Side-chain recognition between a nanobody and a viral lipocalin-like protein

The target was a lipocalin/cytosolic fatty-acid binding domain-containing protein from a prokaryotic dsDNA virus: MAIDNVQELLEEQLGKRKFDVVTTTAMTSKNYYCIHFLADSAVTTLTCPEAQSGTGSTPSSLERTYTAGTTLFLNVTEIDMSSGLAICYYEQNY

The starting binder was a nanobody (VHH): QVQLQESGGGLVQAGGSLRLSCAASGSSSPFLVMGWYRQAPGKQREFVAISIGEEPYYAGSVKGRFTISRDNAKNTVYLQMNSLEPEDTAVYYCNVRRGLIAYWGQGTQVTVSA

Predicted structure:
């Protein structure tokens, strides 16, 4: 079987990883690497250890509303939402 | 080759009930995520109800009135809609997901008259 779309292949592999279903409970001390929003979601906390802050870089701007279908590929150790529904996939360490 | 066939939409008076069905063909494996979204005229498509495995999740505006269920043997998801209100008028879309890949139905119209 030929794979013509690298994005599609990666999306299928991510679907085979462990995940949490996140609604309004704060999730802390996590090691997520993919956040997939299934509903419009109001994110009030998004802790991203790899985000750089400084002049012109304001990581707290990621604490915002995301539309259903949005996917974030970044390391997230804490997520809290006031509304919404997301699947948060764990990072797999090798 | 996943194909989705919605049925069960139509016109109903406020306070009435409808049951939507969506059968997925072209895959013998059940989908972990199956659900319903809707889009009213002039509005963005919004989440209505999603089943992740056997766990249901609902939009606040439909919680207590709508019930999602699934039959994995038939690869089918249902939406029982009770106590319908005119604000529920929309095209309802079936959605199933495998990982991040989403498959969508063509939509079924639900119209709730006062």
């Amino acid at each position: 079987m030929a794979i013509d779309n690298v994005q599609e292949l990666l999306e299928e592999q991510l679907g085979k990883r462990k995940f949490d279903v996140v609604t309004t409970t704060a999730m802390t001390s996590k090691n997520y690497y993919c956040i997939h929003f299934l509903a419009d979601s109001a994110v009030t906390t998004l802790t991203c250890p790899e985000a750089q802050s400084g002049t012109g870089s304001t990581p707290s701007s990621l604490e915002r509303t995301y539309t259903a279908g949005t996917t974030l590929f970044l390391n997230v150790t804490e997520i809290d939402m006031s509304s919404g529904l997301a699947i948060c996939y764990y990072e797999q360490n090798y | 080759q996943v194909q989705l066939q919605e049925s069960g939409g139509g016109l109903v008076q406020a306070g009435g009930s409808l049951r939507l069905s969506c059968a997925a063909s072209g895959s013998s494996s059940p989908f972990l995520v199956m659900g319903w979204y809707r889009q009213a005229p002039g509005k963005q498509r919004e989440f209505v109800a999603i089943s992740i495995g056997e766990e249901p999740y609902y939009a606040g505006s439909v919680k207590g009135r709508f019930t999602i269920s699934r039959d994995n043997a038939k690869n089918t998801v249902y939406l029982q809609m009770n106590s319908l209100e005119p604000e529920d008028t929309a095209v309802y879309y079936c959605n199933v997901r495998r990982g991040l890949i989403a498959y969508w139905g063509q939509g079924t119209q639900v119209t709730v008259s006062a």

The site combined a largely nonpolar strand surface (F19, V21, C34, H36, T71, F73, L85, I87, Y89), loop residues including T23, L38 and A39, and a helical stretch bearing Q7, L10, E11 and L14. The nanobody met it with L32 and V33 of CDR1, framework residues Y37 and F47, I50, I52 and Y57 of CDR2, and R97, L100 and I101 of CDR3. Numbering is sequential along each chain, not by an antibody scheme.

All structures and outcomes were computed, and none was confirmed by experiment. Each trial mutated the parent, the best design up to that point, and was compared with it.

Trial 1. R to E at position 97, A to G at 102 and Y to R at 103 gave a better predicted binder. E97 hydrogen-bonded to target H36, as the arginine had, but no longer touched target L38. A carboxylate may be the more suitable partner for a histidine ring. Positions 102 and 103 had no lasting target contact before or after, though an indirect effect could not be excluded. All three mutations were carried into the new parent.

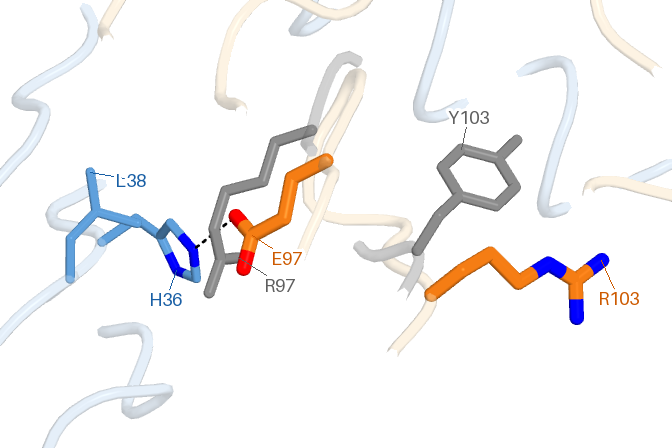
R to E at 97 and Y to R at 103 near target H36 and L38, with old side chains gray, new ones orange and target residues blue. Here and below, any dashes link polar atoms that lie close in one sampled model; the discussion ignores those that don't recur across predictions.

Trial 2. With L to G at position 32, Y to P at 57 and L to V at 100, predicted binding was greatly reduced. Glycine gave up the contact with target F19, and proline kept target L85 but lost V21 and T23. The shorter V100 held target L14 and H36 and gained T71, but no longer reached C34 or F73. Nonpolar coverage had shrunk at several places, probably by more than a new backbone hydrogen bond between binder G99 and target Y89 could repay.

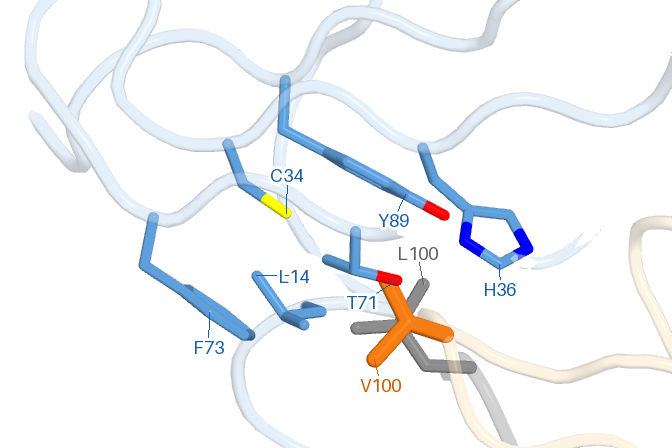
L to V at 100, with target L14, C34, H36, T71, F73 and Y89.

Trial 3. The combination of I to L at position 52, E to L at 97 and L to Y at 100 was inferior by the score. L52 retained target V21 and I87 but lost L38 and L85, so branching seemed to matter even at equal volume. L97 touched target H36 without the glutamate's hydrogen bond. Y100 exchanged target C34 for T71 and made a backbone hydrogen bond to H36.

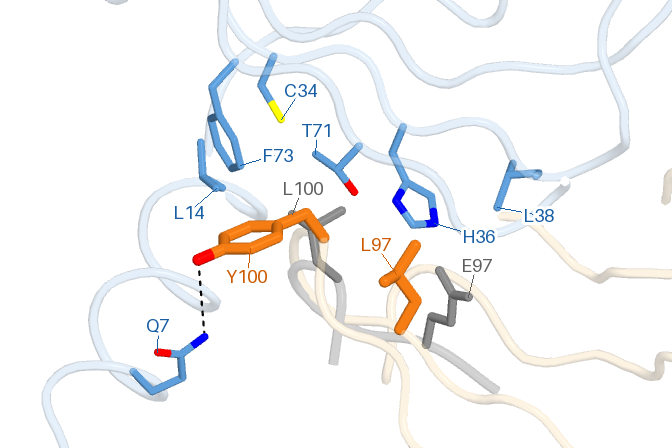
L to Y at 100 and E to L at 97, with target L14, C34, H36, L38, T71 and F73.

Trial 4. L to T at position 32, Y to H at 57 and G to A at 99 left predicted binding essentially unchanged. T32 still met target F19, whereas H57 kept only L85. A99 settled against target L14, which glycine had merely grazed, and binder L100 and I101 gained target L10, although binder R98 left E11. Gains on the helix may have offset the losses. The parent was retained.

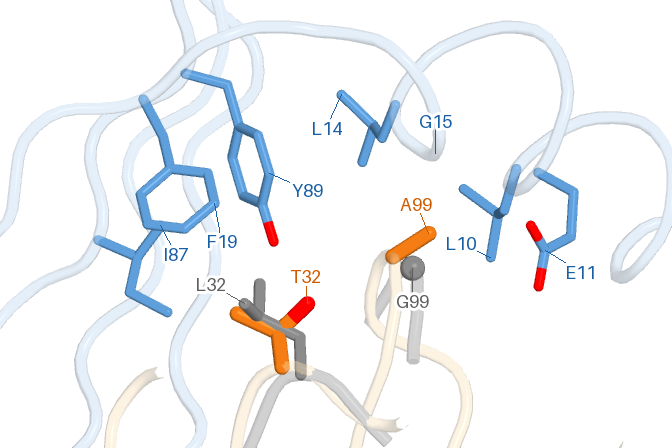
G to A at 99 and L to T at 32, with target L10, E11, L14 and F19.

Trial 5. V to I at position 33 with E to M at 97 made a poorer predicted binder. I33 lay against target L38 as valine had, while M97 touched target H36 without hydrogen-bonding to it. Binder I50 lost target L85, and binder I52 lost I87. Either the missing polar bond or a displacement of CDR2 by the larger I33 could have been responsible.

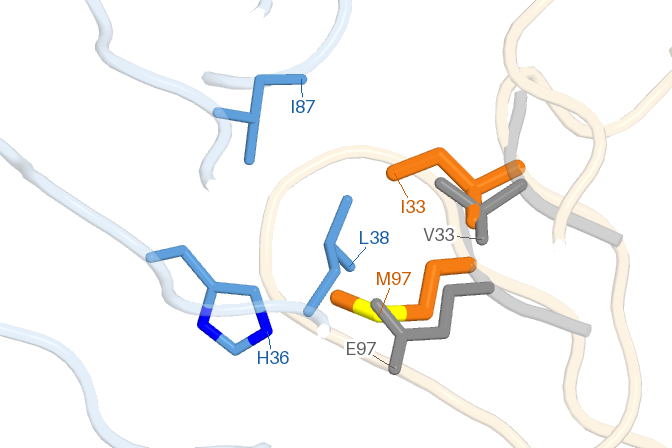
E to M at 97 and V to I at 33, with target H36, L38 and I87.

Trial 6. After V to T at position 33 and L to G at 100, predicted binding was reduced. Threonine, shaped like valine but polar, only brushed target L38. Glycine had no side chain to place against target L14, C34, H36 and F73, and made only faint contacts in that region. Both mutations took nonpolar surface from the interface, a likely source of the decline.

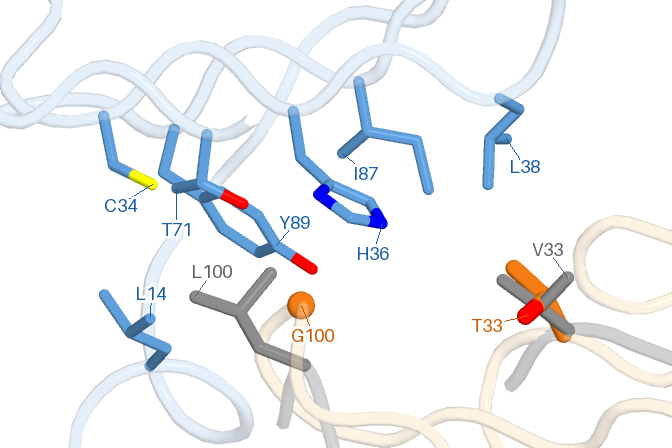
L to G at 100 and V to T at 33, with target L14, C34, H36, L38 and T71.

Trial 7. A variant with V to G at position 33, R to K at 98 and L to S at 100 was far inferior by the score. G33 lost target L38, and S100 lost target L14, C34 and F73. Polar interactions appeared: K98 formed a salt bridge with target E12 in place of the arginine's contact with E11, and S100 made a backbone hydrogen bond to H36. These apparently could not replace the hydrophobic contacts.

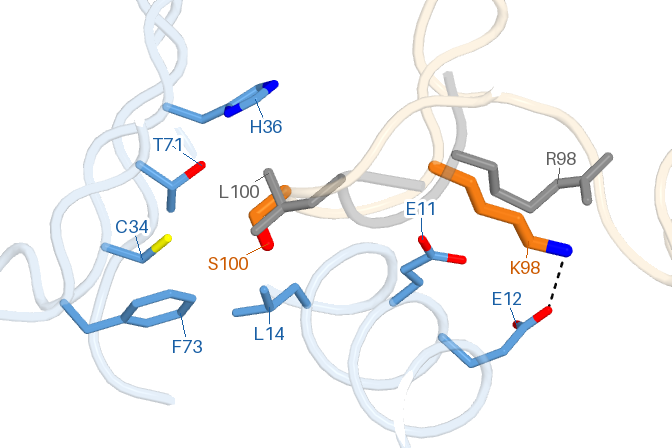
L to S at 100 and R to K at 98, with target E11, E12, L14, C34, H36 and F73.

Trial 8. Y to K at position 57 and L to T at 100 produced a much poorer predicted binder. The complex could not be placed reliably, so its contacts were unknown. The parent's tyrosine had covered target V21, T23 and L85, and its leucine had reached F73. A charged chain and a short polar one were plausibly ill suited to those surfaces.

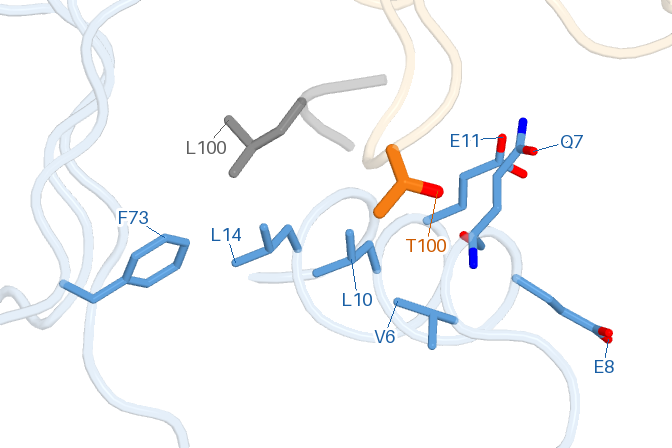
L to T at 100, laid onto the parent's pose, with target L10, E11, L14 and F73.

Trial 9. For L to Y at position 32, Y to V at 57 and L to Y at 100, predicted binding was sharply reduced. Y32 stayed on target F19, and Y100 added target T71 and Y89 to the leucine's partners. V57, however, lost target V21 and T23, binder F47 left L85, and binder I52 left L38 and L85. The bulkier rings may have tilted the nanobody, or the smaller V57 may have left CDR2 unsupported.

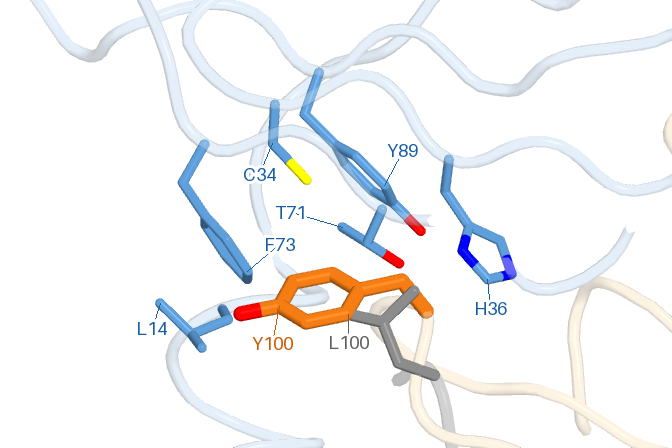
L to Y at 100, with target L14, C34, H36, T71, F73 and Y89.

Trial 10. V to H at position 33, I to V at 50 and Y to F at 57 together were inferior by the score. F57 preserved the tyrosine's contacts, and H33 still touched target L38. V50, one carbon shorter than isoleucine, scarcely reached target L38 and L85. That gap, or a polar ring beside L38, seemed a likelier cause than the missing hydroxyl at 57.

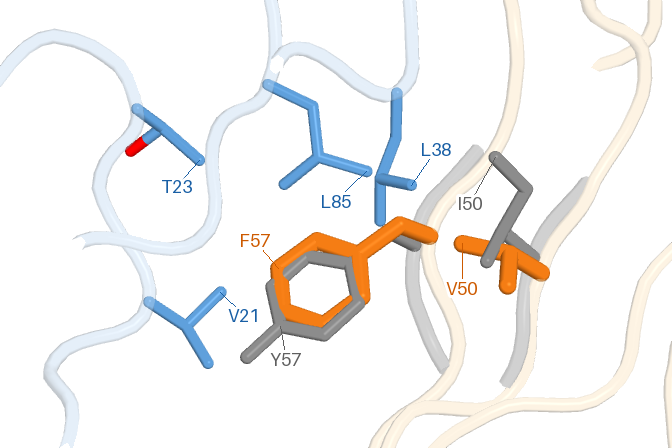
Y to F at 57 and I to V at 50, with target V21, T23, L38 and L85.

Trial 11. Combining I to Y at position 52 with Y to S at 57 gave a far poorer predicted binder, for which no dependable arrangement emerged. In the parent, I52 had fitted among target V21, L38, L85 and I87. A tyrosine may have been too large for that space, while serine was probably too small to replace the ring at 57.

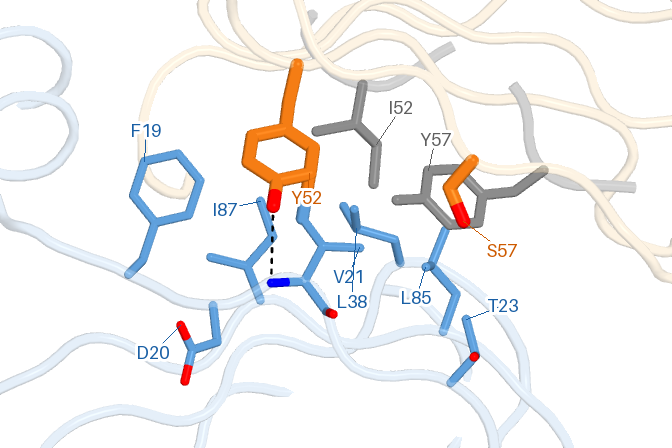
I to Y at 52 and Y to S at 57, with target V21, T23, L38, L85 and I87.

Trial 12. With I to Y at position 52 and E to W at 97, predicted binding was greatly reduced. The binding geometry was again uncertain. Y57 was intact this time, which strengthened the suspicion against tyrosine at 52, but the bulky tryptophan had also removed the carboxylate that bonded to target H36.

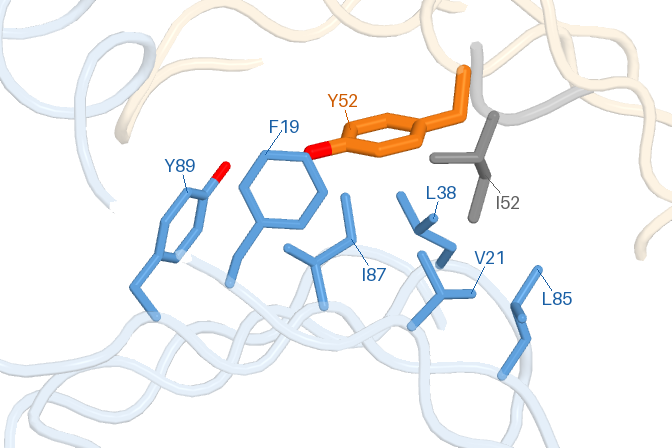
I to Y at 52, with target F19, V21, L38, L85 and I87.

Trial 13. I to L at position 52 paired with I to F at 101 was markedly inferior by the score. F101 kept target Q7 and E11 and added L10. As in trial 3, L52 lost target L38 and L85, and here binder I50 left L85 too. The repeated loss suggested that isoleucine's branch near the backbone fitted this patch better than leucine's more distant fork.

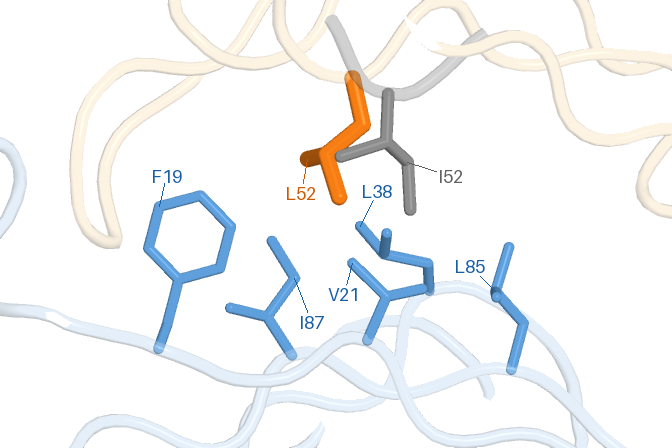
I to L at 52, with target F19, V21, L38, L85 and I87.

Trial 14. The mutations I to L at position 50, Y to L at 57 and I to T at 101 yielded a much poorer predicted binder. The model was too uncertain for contacts to explain this. The replaced residues had touched both the strand surface around target L85 and the helix at Q7 and E11, so both regions may have been disturbed at once.

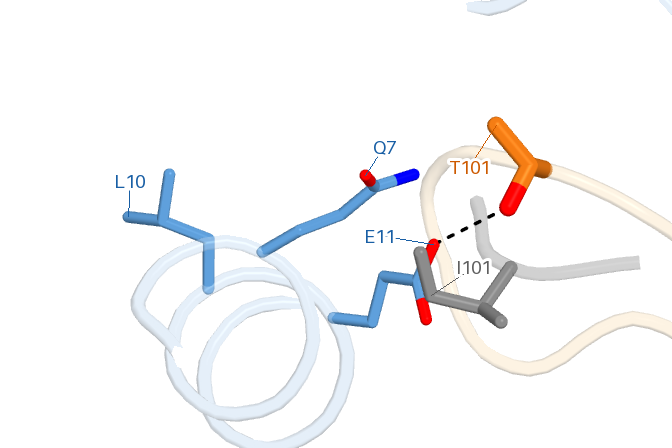
I to T at 101, with target Q7, L10 and E11.

Trial 15. When I to V at position 52 accompanied Y to V at 57, predicted binding was reduced. V52 gained target F19 but lost L38 and L85. V57 touched only target L85, from which binder F47 withdrew. Both valines were nonpolar, so inadequate reach was a more probable cause than unsuitable chemistry.

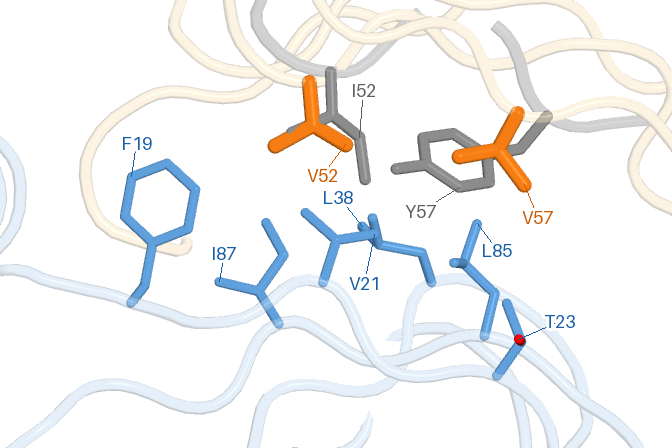
I to V at 52 and Y to V at 57, with target F19, V21, T23, L38, L85 and I87.

Trial 16. L to V at position 32, Y to F at 57 and I to F at 101 were about level with the parent by the score. V32 held target F19, and F57 covered V21, T23 and L85, suggesting that the hydroxyl was dispensable. F101 moved from target Q7 and E11 to E8, with which binder R103 formed a salt bridge. Binder L100 made a hydrogen bond between its backbone and that of target E11, while binder R98 lost E11. This rearrangement brought no net gain, and the parent stayed.

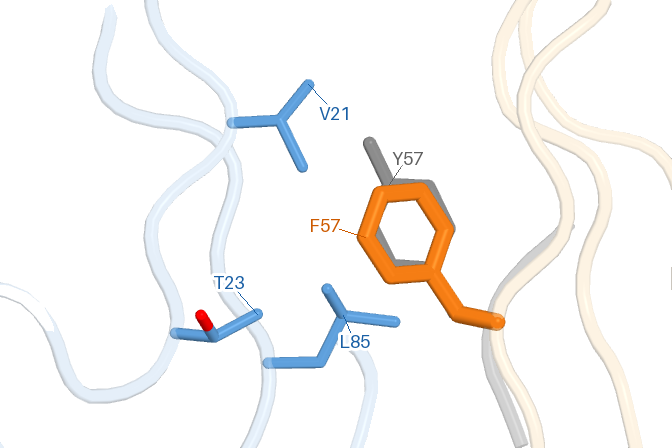
Y to F at 57, with target V21, T23 and L85.

Trial 17. L to I at position 32 and R to L at 98 made a poorer predicted binder. I32 remained against target F19, but L98 hardly touched target E11. Losing a positive charge near the acidic helix may have mattered. The contact alone did not explain it, since R98 had left E11 in trials 4 and 16 without net cost.

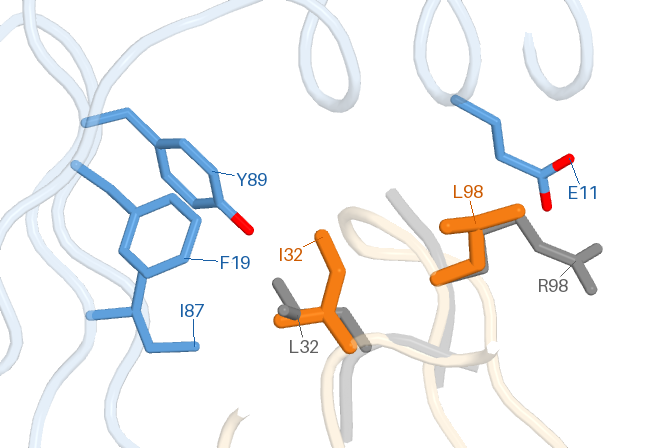
L to I at 32 and R to L at 98, with target E11 and F19.

Trial 18. With I to L at position 50 and G to V at 99, predicted binding was improved. Where glycine had skimmed the helix, V99 rested against target L10, E11 and L14 and made a backbone hydrogen bond to Q7. Binder L100 and I101 also gained target L10, though I101 left Q7. L50 kept target L38 but lost L85, and binder I52 lost I87. Fuller contact with the helix was the likelier source of the gain, although neither mutation was tested alone. Both were kept.

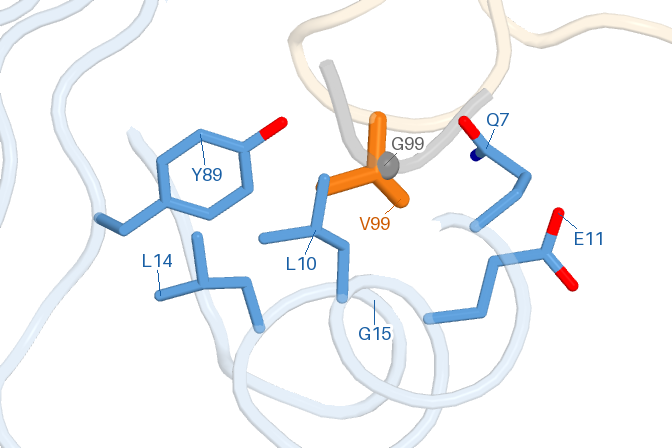
G to V at 99, with target Q7, L10, E11, L14, G15 and Y89.

The design from trial 18 was the best overall, carrying L50, E97, V99, G102 and R103. It was a far better predicted binder than the start, with an interface modelled at moderate confidence. Its sequence was: QVQLQESGGGLVQAGGSLRLSCAASGSSSPFLVMGWYRQAPGKQREFVALSIGEEPYYAGSVKGRFTISRDNAKNTVYLQMNSLEPEDTAVYYCNVERVLIGRWGQGTQVTVSA

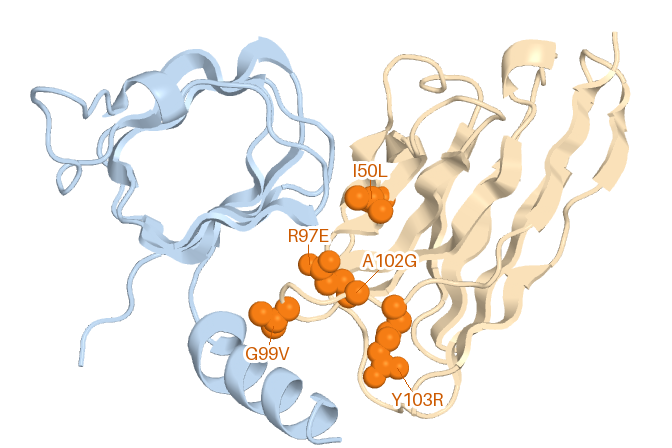
The final complex, with the target pale blue, the binder pale orange and side chains that differ from the start as orange spheres.

The predictions favored closely fitted nonpolar side chains on both the strands and the helix, though every preference was inferred from combined mutations. On the strand side, these were the binder's isoleucine at 52 against target V21, L38 and L85, and tyrosine or phenylalanine at 57 across V21, T23 and L85. Valine at 33 and leucine or isoleucine at 50 covered target L38. The unmutated framework Y37 hydrogen-bonded to the backbone of L38, and F47 lay against target A39 and L85. Position 32 appeared more tolerant, with leucine, valine or threonine meeting target F19.

In CDR3, the predictions favored glutamate at 97 to hydrogen-bond with target H36, arginine at 98 near E11, and valine at 99 against L10 and L14. Leucine at 100 bridged the target's helix and strands from L14 to F73, with isoleucine at 101 resting on L10. They disfavored every variant that replaced I52 or L100, put a nonpolar residue at 97, or put a non-aromatic one at 57. Trading hydrophobic contacts for new hydrogen bonds or salt bridges was also best avoided.